Client: The target is a LytTR family DNA-binding domain-containing protein from Bacteroidota.

Target sequence: MSTFIYYAFTIAHLVLKDGEQIRVGLTMDELEEKLDPDDFFRVNRQHIIHVGSINSIQQYSSNKLRVVLKREPGREVVVSREKVPLFKQWLDK

Starting minibinder: QNLGGISRRALERKIRRAAAKAKPVPSSELHELASKITRLTRLEKKNKKKRKKRRRRRELILDLLVKLVSLNLDSYFRASSQ

Here is the predicted structure of the unmutated complex.
């Protein structure tokens, strides 16, 4: 079973390890508010990730990072510039 | 390796802490929880006009998602524009 979260403007999906994606009747703002902040971090408007879904973190640009996910390593998950300092603090907690 | 100012040691420690909180469960339990979420999400679409039922169902879906995530480290939510 795979779990990581990302956001689009209208519909959140839960991705299961067999590749099925199901729509969730919650907004990304609701998810961010209710999910445990020790385990989840909203990296940008389109993605909330669980720490366990992270395979690696790469430099994406001088002030952005890319998260490589364990289950979908080809998916481009970028930590926005304004989130990078908070993301580093979140990882150190 | 420290890429982009991120310590791999810090990442691995945080993953280990999250794993320590998770309970391993058989795949059948995870699939059952996911199926329940799917059913509730479909009912949410059908009950658009009943505001109290929609709110209660959203809260139940969130509670089940929190349980699913605490029992499985690799789950994620994907949002799309459609």
């Amino acid at each position: 079973m795979s779990t990581f979260i990302y956001y689009a403007f209208t519909i959140a999906h839960l991705v299961l390890k067999d590749g099925e994606q199901i729509r969730v009747g919650l907004t990304m703002d609701e998810l961010e508010e209710k999910l445990d902040p020790d385990d989840f971090f909203r990296v940008n408007r389109q993605h909330i990730i669980h720490v366990g879904s992270i395979n690696s973190i790469q430099q994406y640009s001088s002030n952005k990072l890319r998260v490589v996910l364990k289950r979908e390593p080809g998916r481009e998950v970028v930590v926005s510039r304004e989130k990078v300092p908070l993301f580093k603090q979140w990882l150190d907690k | 390796q420290n890429l982009g100012g991120i310590s791999r040691r810090a990442l691995e420690r945080k993953i280990r802490r999250a794993a320590a909180k998770a309970k391993p469960v058989p795949s059948s339990e995870l699939h059952e929880l996911a199926s329940k979420i799917t059913r509730l999400t479909r009912l949410e679409k059908k009950n658009k006009k009943k505001r109290k039922k929609r709110r209660r169902r959203r809260e139940l879906i969130l509670d089940l998602l929190v349980k699913l995530v605490s029992l499985n480290l690799d789950s994620y939510f994907r949002a799309s524009s459609q």

Consultant: All structures and binding outcomes here are computed, not measured.

Client: What do L62A, S75V and Y76F do? Binder Leu62 touches target Leu26 and Lys34, while strand residues Ser75 and Tyr76 lie along the target's N-terminus.

Consultant: They rank better, making this the incumbent. Val75 now meets target Leu14, Leu16 and Phe40 and pairs backbones with His50; Phe76 reaches target Ile49 and Leu69. Losing two hydroxyls probably helps the strand settle into this hydrophobic site. Ala62 keeps only target Lys34.

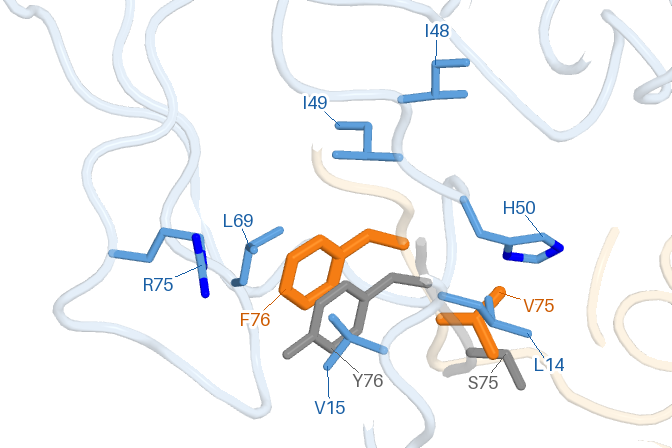
Y76F and S75V near target Leu14, Ile49 and His50, with old side chains gray, new ones orange and target residues blue. Dashes in these pictures mark polar contacts in a single prediction; the discussion ignores those that don't recur across predictions.

Client: And V69A, R78Q and S81D? Val69 contacts target Leu14 and Phe40, Arg78 lies over target His13 and Val15 near Arg75, and Ser81 has no steady partner.

Consultant: The design ranks worse. Gln78 hydrogen-bonds to target His47 and Arg75, and Asp81 to target Gln46, but Ala69 loses target Leu14. The polar gains may not repay the lost packing.

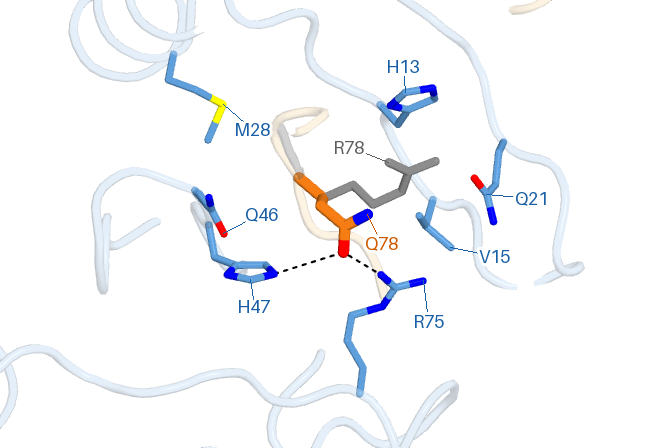
R78Q among target His13, His47 and Arg75.

Client: What about R17K, R58D and N72Y? Arg17 grazes target Lys93, Arg58 forms a salt bridge with target Glu30, and Asn72 touches target Lys17.

Consultant: Predicted binding is weaker. Asp58 puts a negative charge beside target Glu30, likely turning attraction into repulsion. The other two keep their partners.

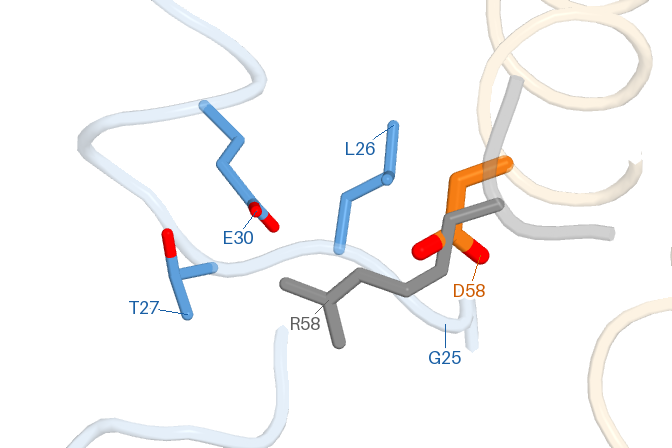
R58D beside target Leu26 and Glu30.

Client: Next come A10H, R17K and F77V. Ala10 and Arg17 skim the target's C-terminus; Phe77 nestles among target Leu14, Met28, Leu31, Leu35, Phe40 and Ile48.

Consultant: These are predicted to destabilize the complex. Val77 has no lasting contact, probably being too small for that pocket. His10 and Lys17 add nothing.

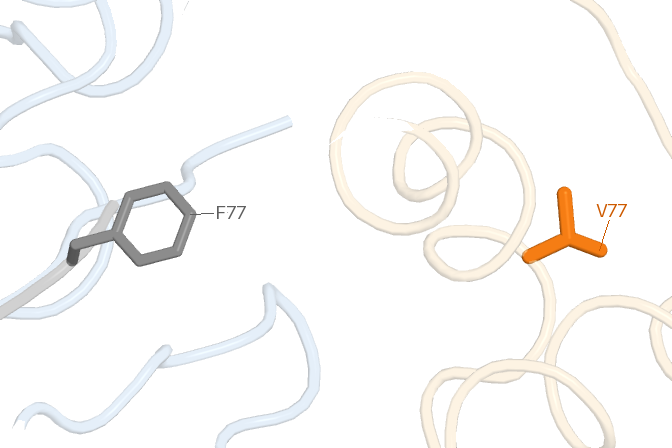
F77V, with the old binder overlaid on the new pose and no target residue near enough to draw.

Client: How about A18V, L73I and D74E? Ala18 brushes target Val51, Leu73 touches target His50, and Asp74 pairs backbones with target Lys17 and attracts Arg71.

Consultant: They rank worse. Val18 gains contact and Ile73 keeps it, but Glu74 trades both partners for target Lys70. The lost backbone pairing may be the cost.

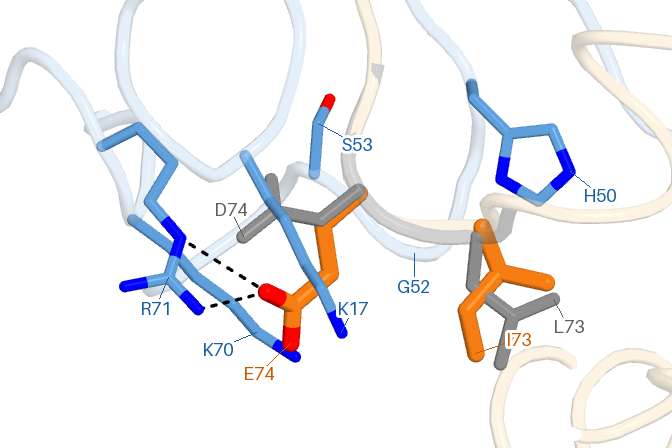
D74E and L73I near target Lys17, His50, Lys70 and Arg71.

Client: And R13Q, F77M and Q82M? Arg13 hydrogen-bonds to target Lys93's backbone, Phe77 fills its pocket, and Gln82 grazes target Phe4.

Consultant: This version is predicted to bind more weakly. The binder shifts, Gln13 loses its bond, and Met77 touches only target Gly52. Hydrophobicity alone seems insufficient for the pocket.

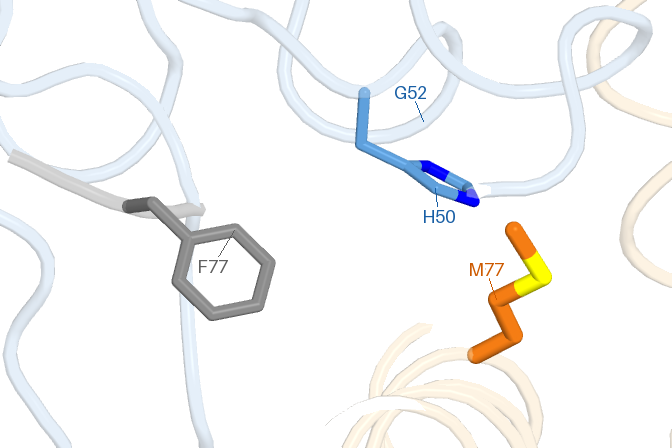
F77M near target His50 and Gly52, with the old binder overlaid on the new pose.

Client: What of A10Q, L65F and F77Y? Ala10 skims target Asp92, binder Leu65 contacts target Val24 and Leu31, and Phe77 occupies the pocket.

Consultant: The combination ranks worse. Gln10 bonds to target Asp92 and Phe65 broadens its contacts, but the pose moves and Tyr77 leaves the pocket, where a hydroxyl is probably costly to bury.

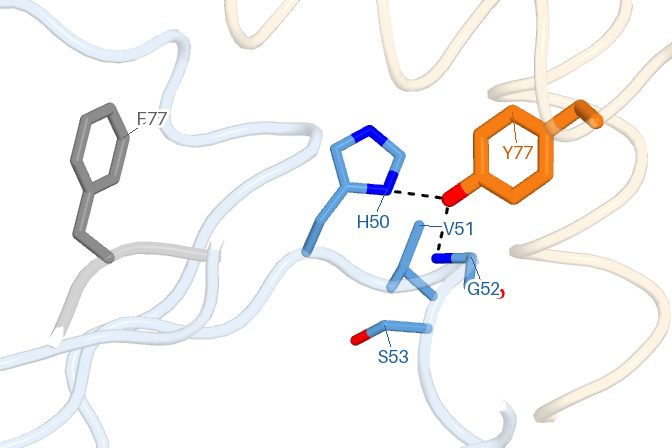
F77Y near target His50 to Ser53, with the old binder overlaid on the new pose.

Client: The next step is I37V, A62F and F76Q. Ile37 grazes target Ile22, Ala62 touches target Lys34, and Phe76 contacts target Val15, Ile49 and Leu69.

Consultant: It ranks far worse, with no reliable placement of the binder. Polar Gln76 may suit that greasy patch poorly, or Phe62 may crowd the interface.

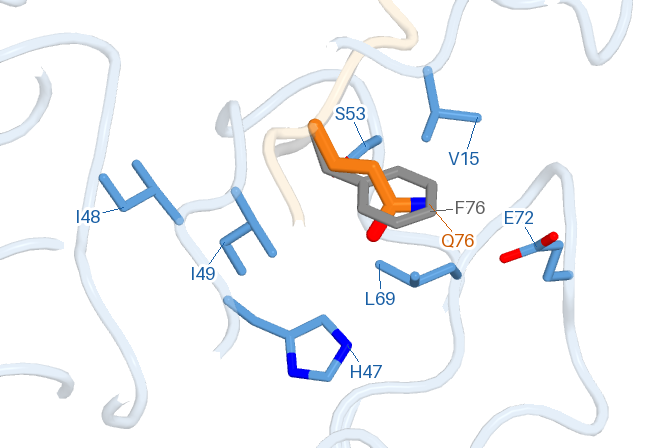
F76Q near target Val15, Ile49 and Leu69.

Client: And L11F, L65K and R78M? Leu11 rests against target Ile54, binder Leu65 against target Val24 and Leu31, and Arg78 against target His13 and Val15.

Consultant: They are predicted to destabilize the complex greatly, and the docking becomes uncertain. Burying Lys65's charge is a plausible culprit, though nothing isolates it.

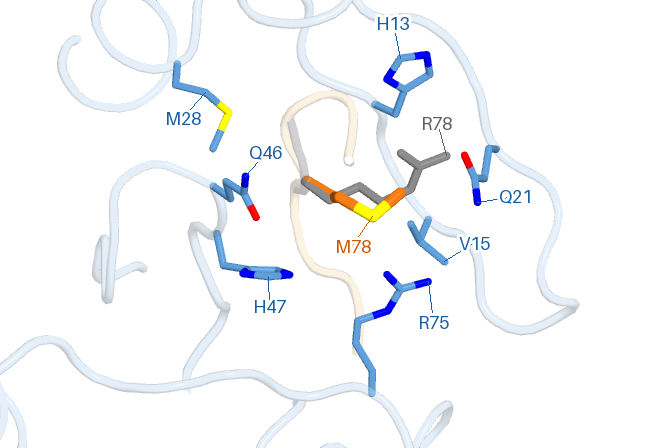
R78M near target His13, Val15 and Arg75.

Client: What about L3F, F76M and Q82Y? Leu3 touches target Ile57, Phe76 covers the patch around target Val15, and Gln82 is only loosely engaged.

Consultant: The ranking is about level, so the incumbent stays. Met76 keeps only target Val15, while Phe3 adds target Ser56 and Tyr82 finds target Ala8 and Ile11. Gains and losses may cancel.

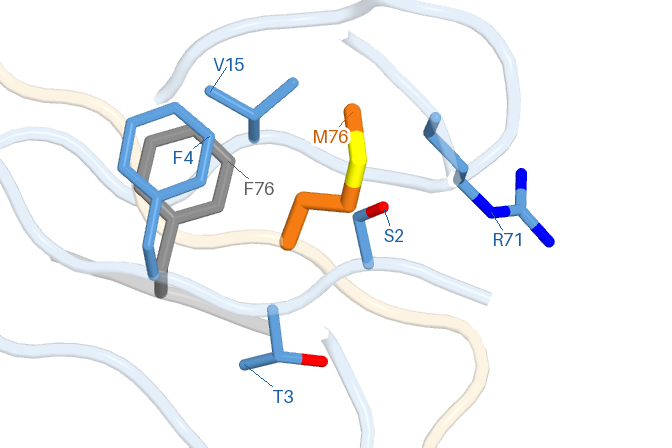
F76M near target Phe4 and Val15, with the old binder overlaid on the new pose.

Client: Then K14R, A18L and L65I? Lys14 bonds to target Asp38 and Trp90 backbones and lies against Trp90 and Leu91; Ala18 brushes target Val51; binder Leu65 meets target Val24 and Leu31.

Consultant: Weaker binding is predicted. Leu18 touches target Val51, and Arg14 keeps the hydrogen bonds but loses the packing against target Trp90 and Leu91. Ile65 loses target Leu31. Both may fit less snugly.

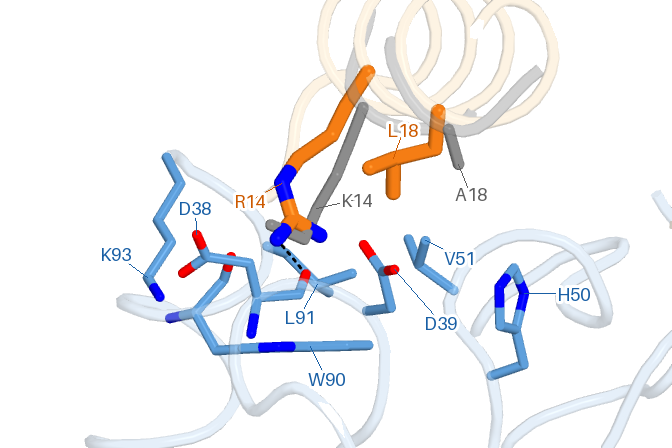
K14R and A18L near target Asp38, Val51 and Trp90.

Client: How do A62V, L65F and R78V fare? Ala62 touches target Lys34, binder Leu65 meets target Val24 and Leu31, and Arg78 sits near target Arg75.

Consultant: They are predicted to bind far more tightly, and all three enter the incumbent. Val62 regains target Leu26, and Phe65 spans target Leu14 and Val24. Val78 keeps backbone pairing with target His13 and touches His47. Better filling, valine's strand preference and relief of charge repulsion may all contribute. Phe65's earlier setback may therefore lie with its companions.

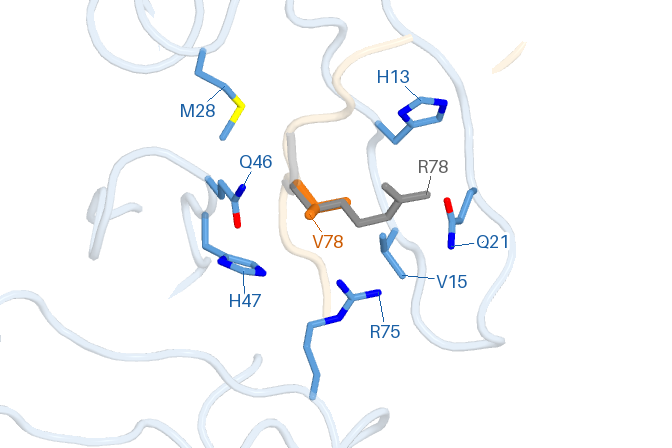
R78V among target His13, His47 and Arg75.

Client: And A18V, L30N and Q82I? All three old residues make glancing contacts: Ala18 with target Val51, Leu30 with target Leu14, Leu16 and Ile22, Gln82 with target Ile11.

Consultant: The result ranks far worse and has no dependable pose. Such light contacts don't explain it, though asparagine might weaken the binder's second helix.

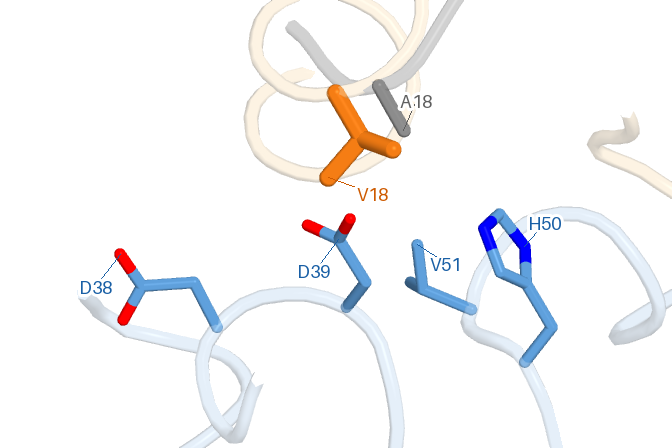
A18V near target Asp39, His50 and Val51.

Client: What about A18K, V78D and Q82M? Ala18 and Gln82 remain lightly engaged, and Val78 pairs with target His13.

Consultant: Predicted binding is much weaker. Asp78 gains a salt bridge to target Arg75 but loses the strand pairing, and Met82 touches target Ile11. Lys18 takes up binder Lys14's partners, suggesting the first helix slips.

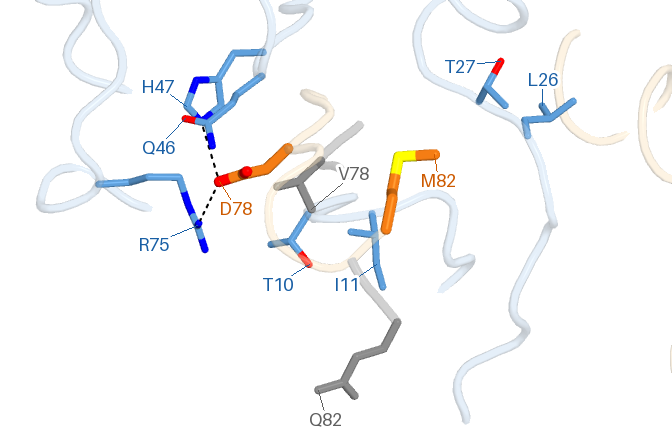
V78D and Q82M near target Ile11, His47 and Arg75.

Client: Next are F65A, F76V and F77L. These rings contact target Val24, Ile49 and the Leu31 pocket, respectively.

Consultant: Together they rank far worse. The binder moves, Ala65 and Val76 hardly reach the target, and Leu77 holds only target Ile48. The smaller side chains probably leave the hydrophobic surface underfilled.

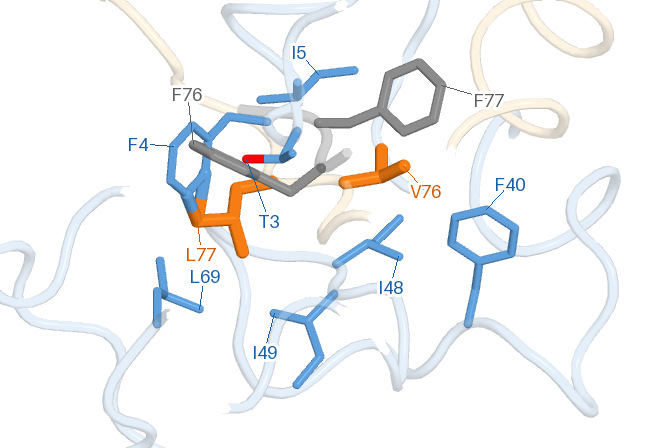
F77L and F76V near target Phe40, Ile48 and Ile49.

Client: And I6V, L73A and F77T? Ile6 contacts target Ile57, Leu65, Lys88 and Leu91, Leu73 touches target His50, and Phe77 fills the pocket.

Consultant: A large destabilization of the complex is predicted. The pose shifts, Val6 loses target Leu65, and Ala73 keeps target His50. Small, polar Thr77 abandons the pocket for target Leu69, likely the main loss.

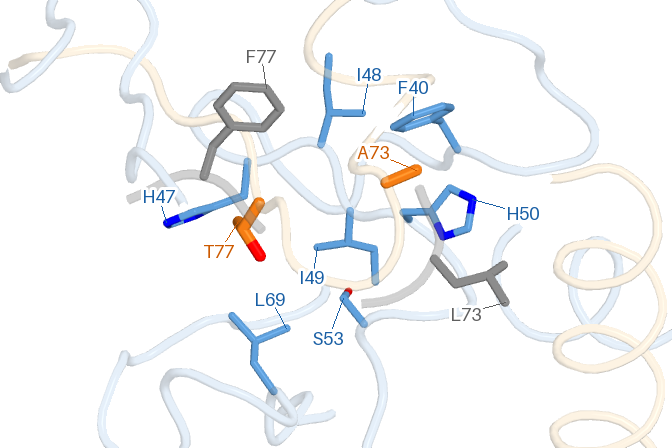
F77T and L73A near target Phe40, His50 and Leu69, with the old binder overlaid on the new pose.

Client: What do R54L, K67E and L73G do? Arg54 and Lys67 have no steady target partner; Leu73 touches target His50 and bonds to it through its backbone.

Consultant: They rank about the same, leaving the incumbent in place. Leu54 and Glu67 stay unengaged, and Gly73 keeps the backbone bond, so that side chain seems dispensable.

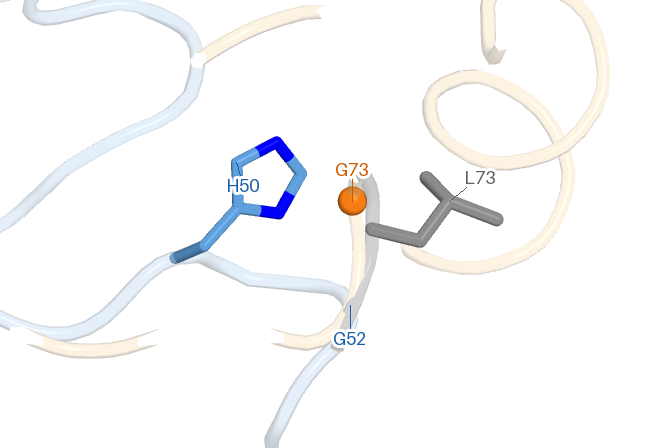
L73G beside target His50 and Gly52.

Client: How about L3Y, G5A and T38R? Leu3 grazes target Ile57, Gly5 grazes target Lys88, and Thr38 hydrogen-bonds to target Gly25's backbone.

Consultant: The design is predicted to bind far more weakly. Tyr3 reaches target Leu65, Ala5 loses touch, and Arg38 forms a salt bridge with target Glu20. Binder Ser27, His31 and Ile37 lose contacts, so the long arginine may dislodge their helix.

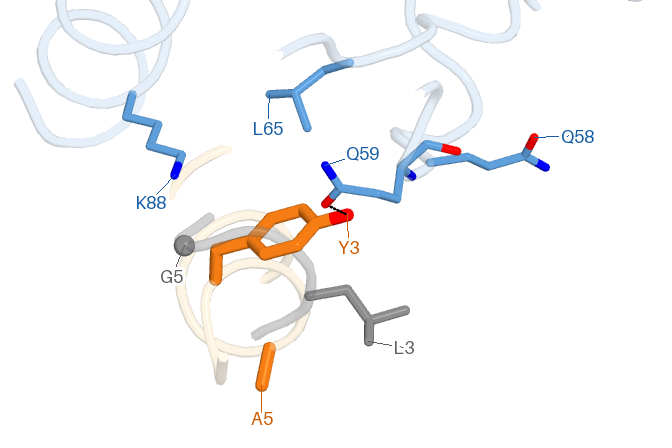
L3Y and G5A near target Leu65 and Lys88, with the old binder overlaid on the new pose.

Client: And I37F, V75L and V78A? Ile37 touches target Gly25 and Leu26, Val75 meets target Leu14, Leu16, Phe40 and His50, and Val78 contacts target His47.

Consultant: They rank far worse. Phe37 adds target Val24, but Leu75 loses packing with target Phe40 and His50, and Ala78 with target His47. Salt bridges to target Glu30 and Lys34 also vanish. Valine's branched shape probably suits this strand better.

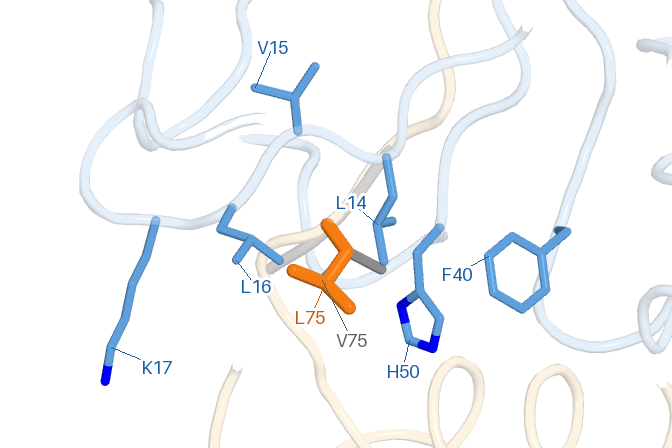
V75L among target Leu14, Leu16, Phe40 and His50.

Client: Which design is best overall?

Consultant: The incumbent from step twelve, which carries L62V, L65F, S75V, Y76F and R78V and ranks far better than the start.

Final sequence: QNLGGISRRALERKIRRAAAKAKPVPSSELHELASKITRLTRLEKKNKKKRKKRRRRRELIVDLFVKLVSLNLDVFFVASSQ

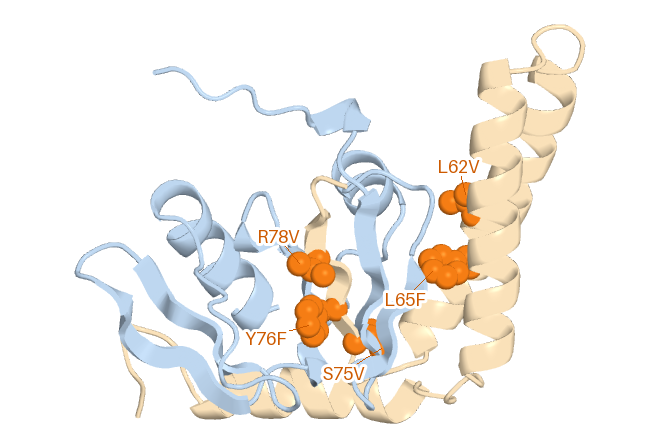
The final complex, with the target pale blue, the binder pale orange and side chains that differ from the start as orange spheres.

Client: What does this target want from a binder?

Consultant: The predictions favor a hydrophobic strand pairing with target His13, Val15, Ile48 and His50: valine at binder positions 75 and 78, and phenylalanine at 76 and especially 77, where every replacement leaves the pocket. Val62 and Phe65 cover target Leu26, Val24 and Leu14. Around that core, they favor keeping binder Ile6, Lys14, Thr38, Arg58 and Asp74.

They disfavor small or polar residues in the aromatic sites, an acid facing target Glu30, and new salt bridges gained at the expense of backbone pairing. Since the changes come in groups, each residue's role remains an inference.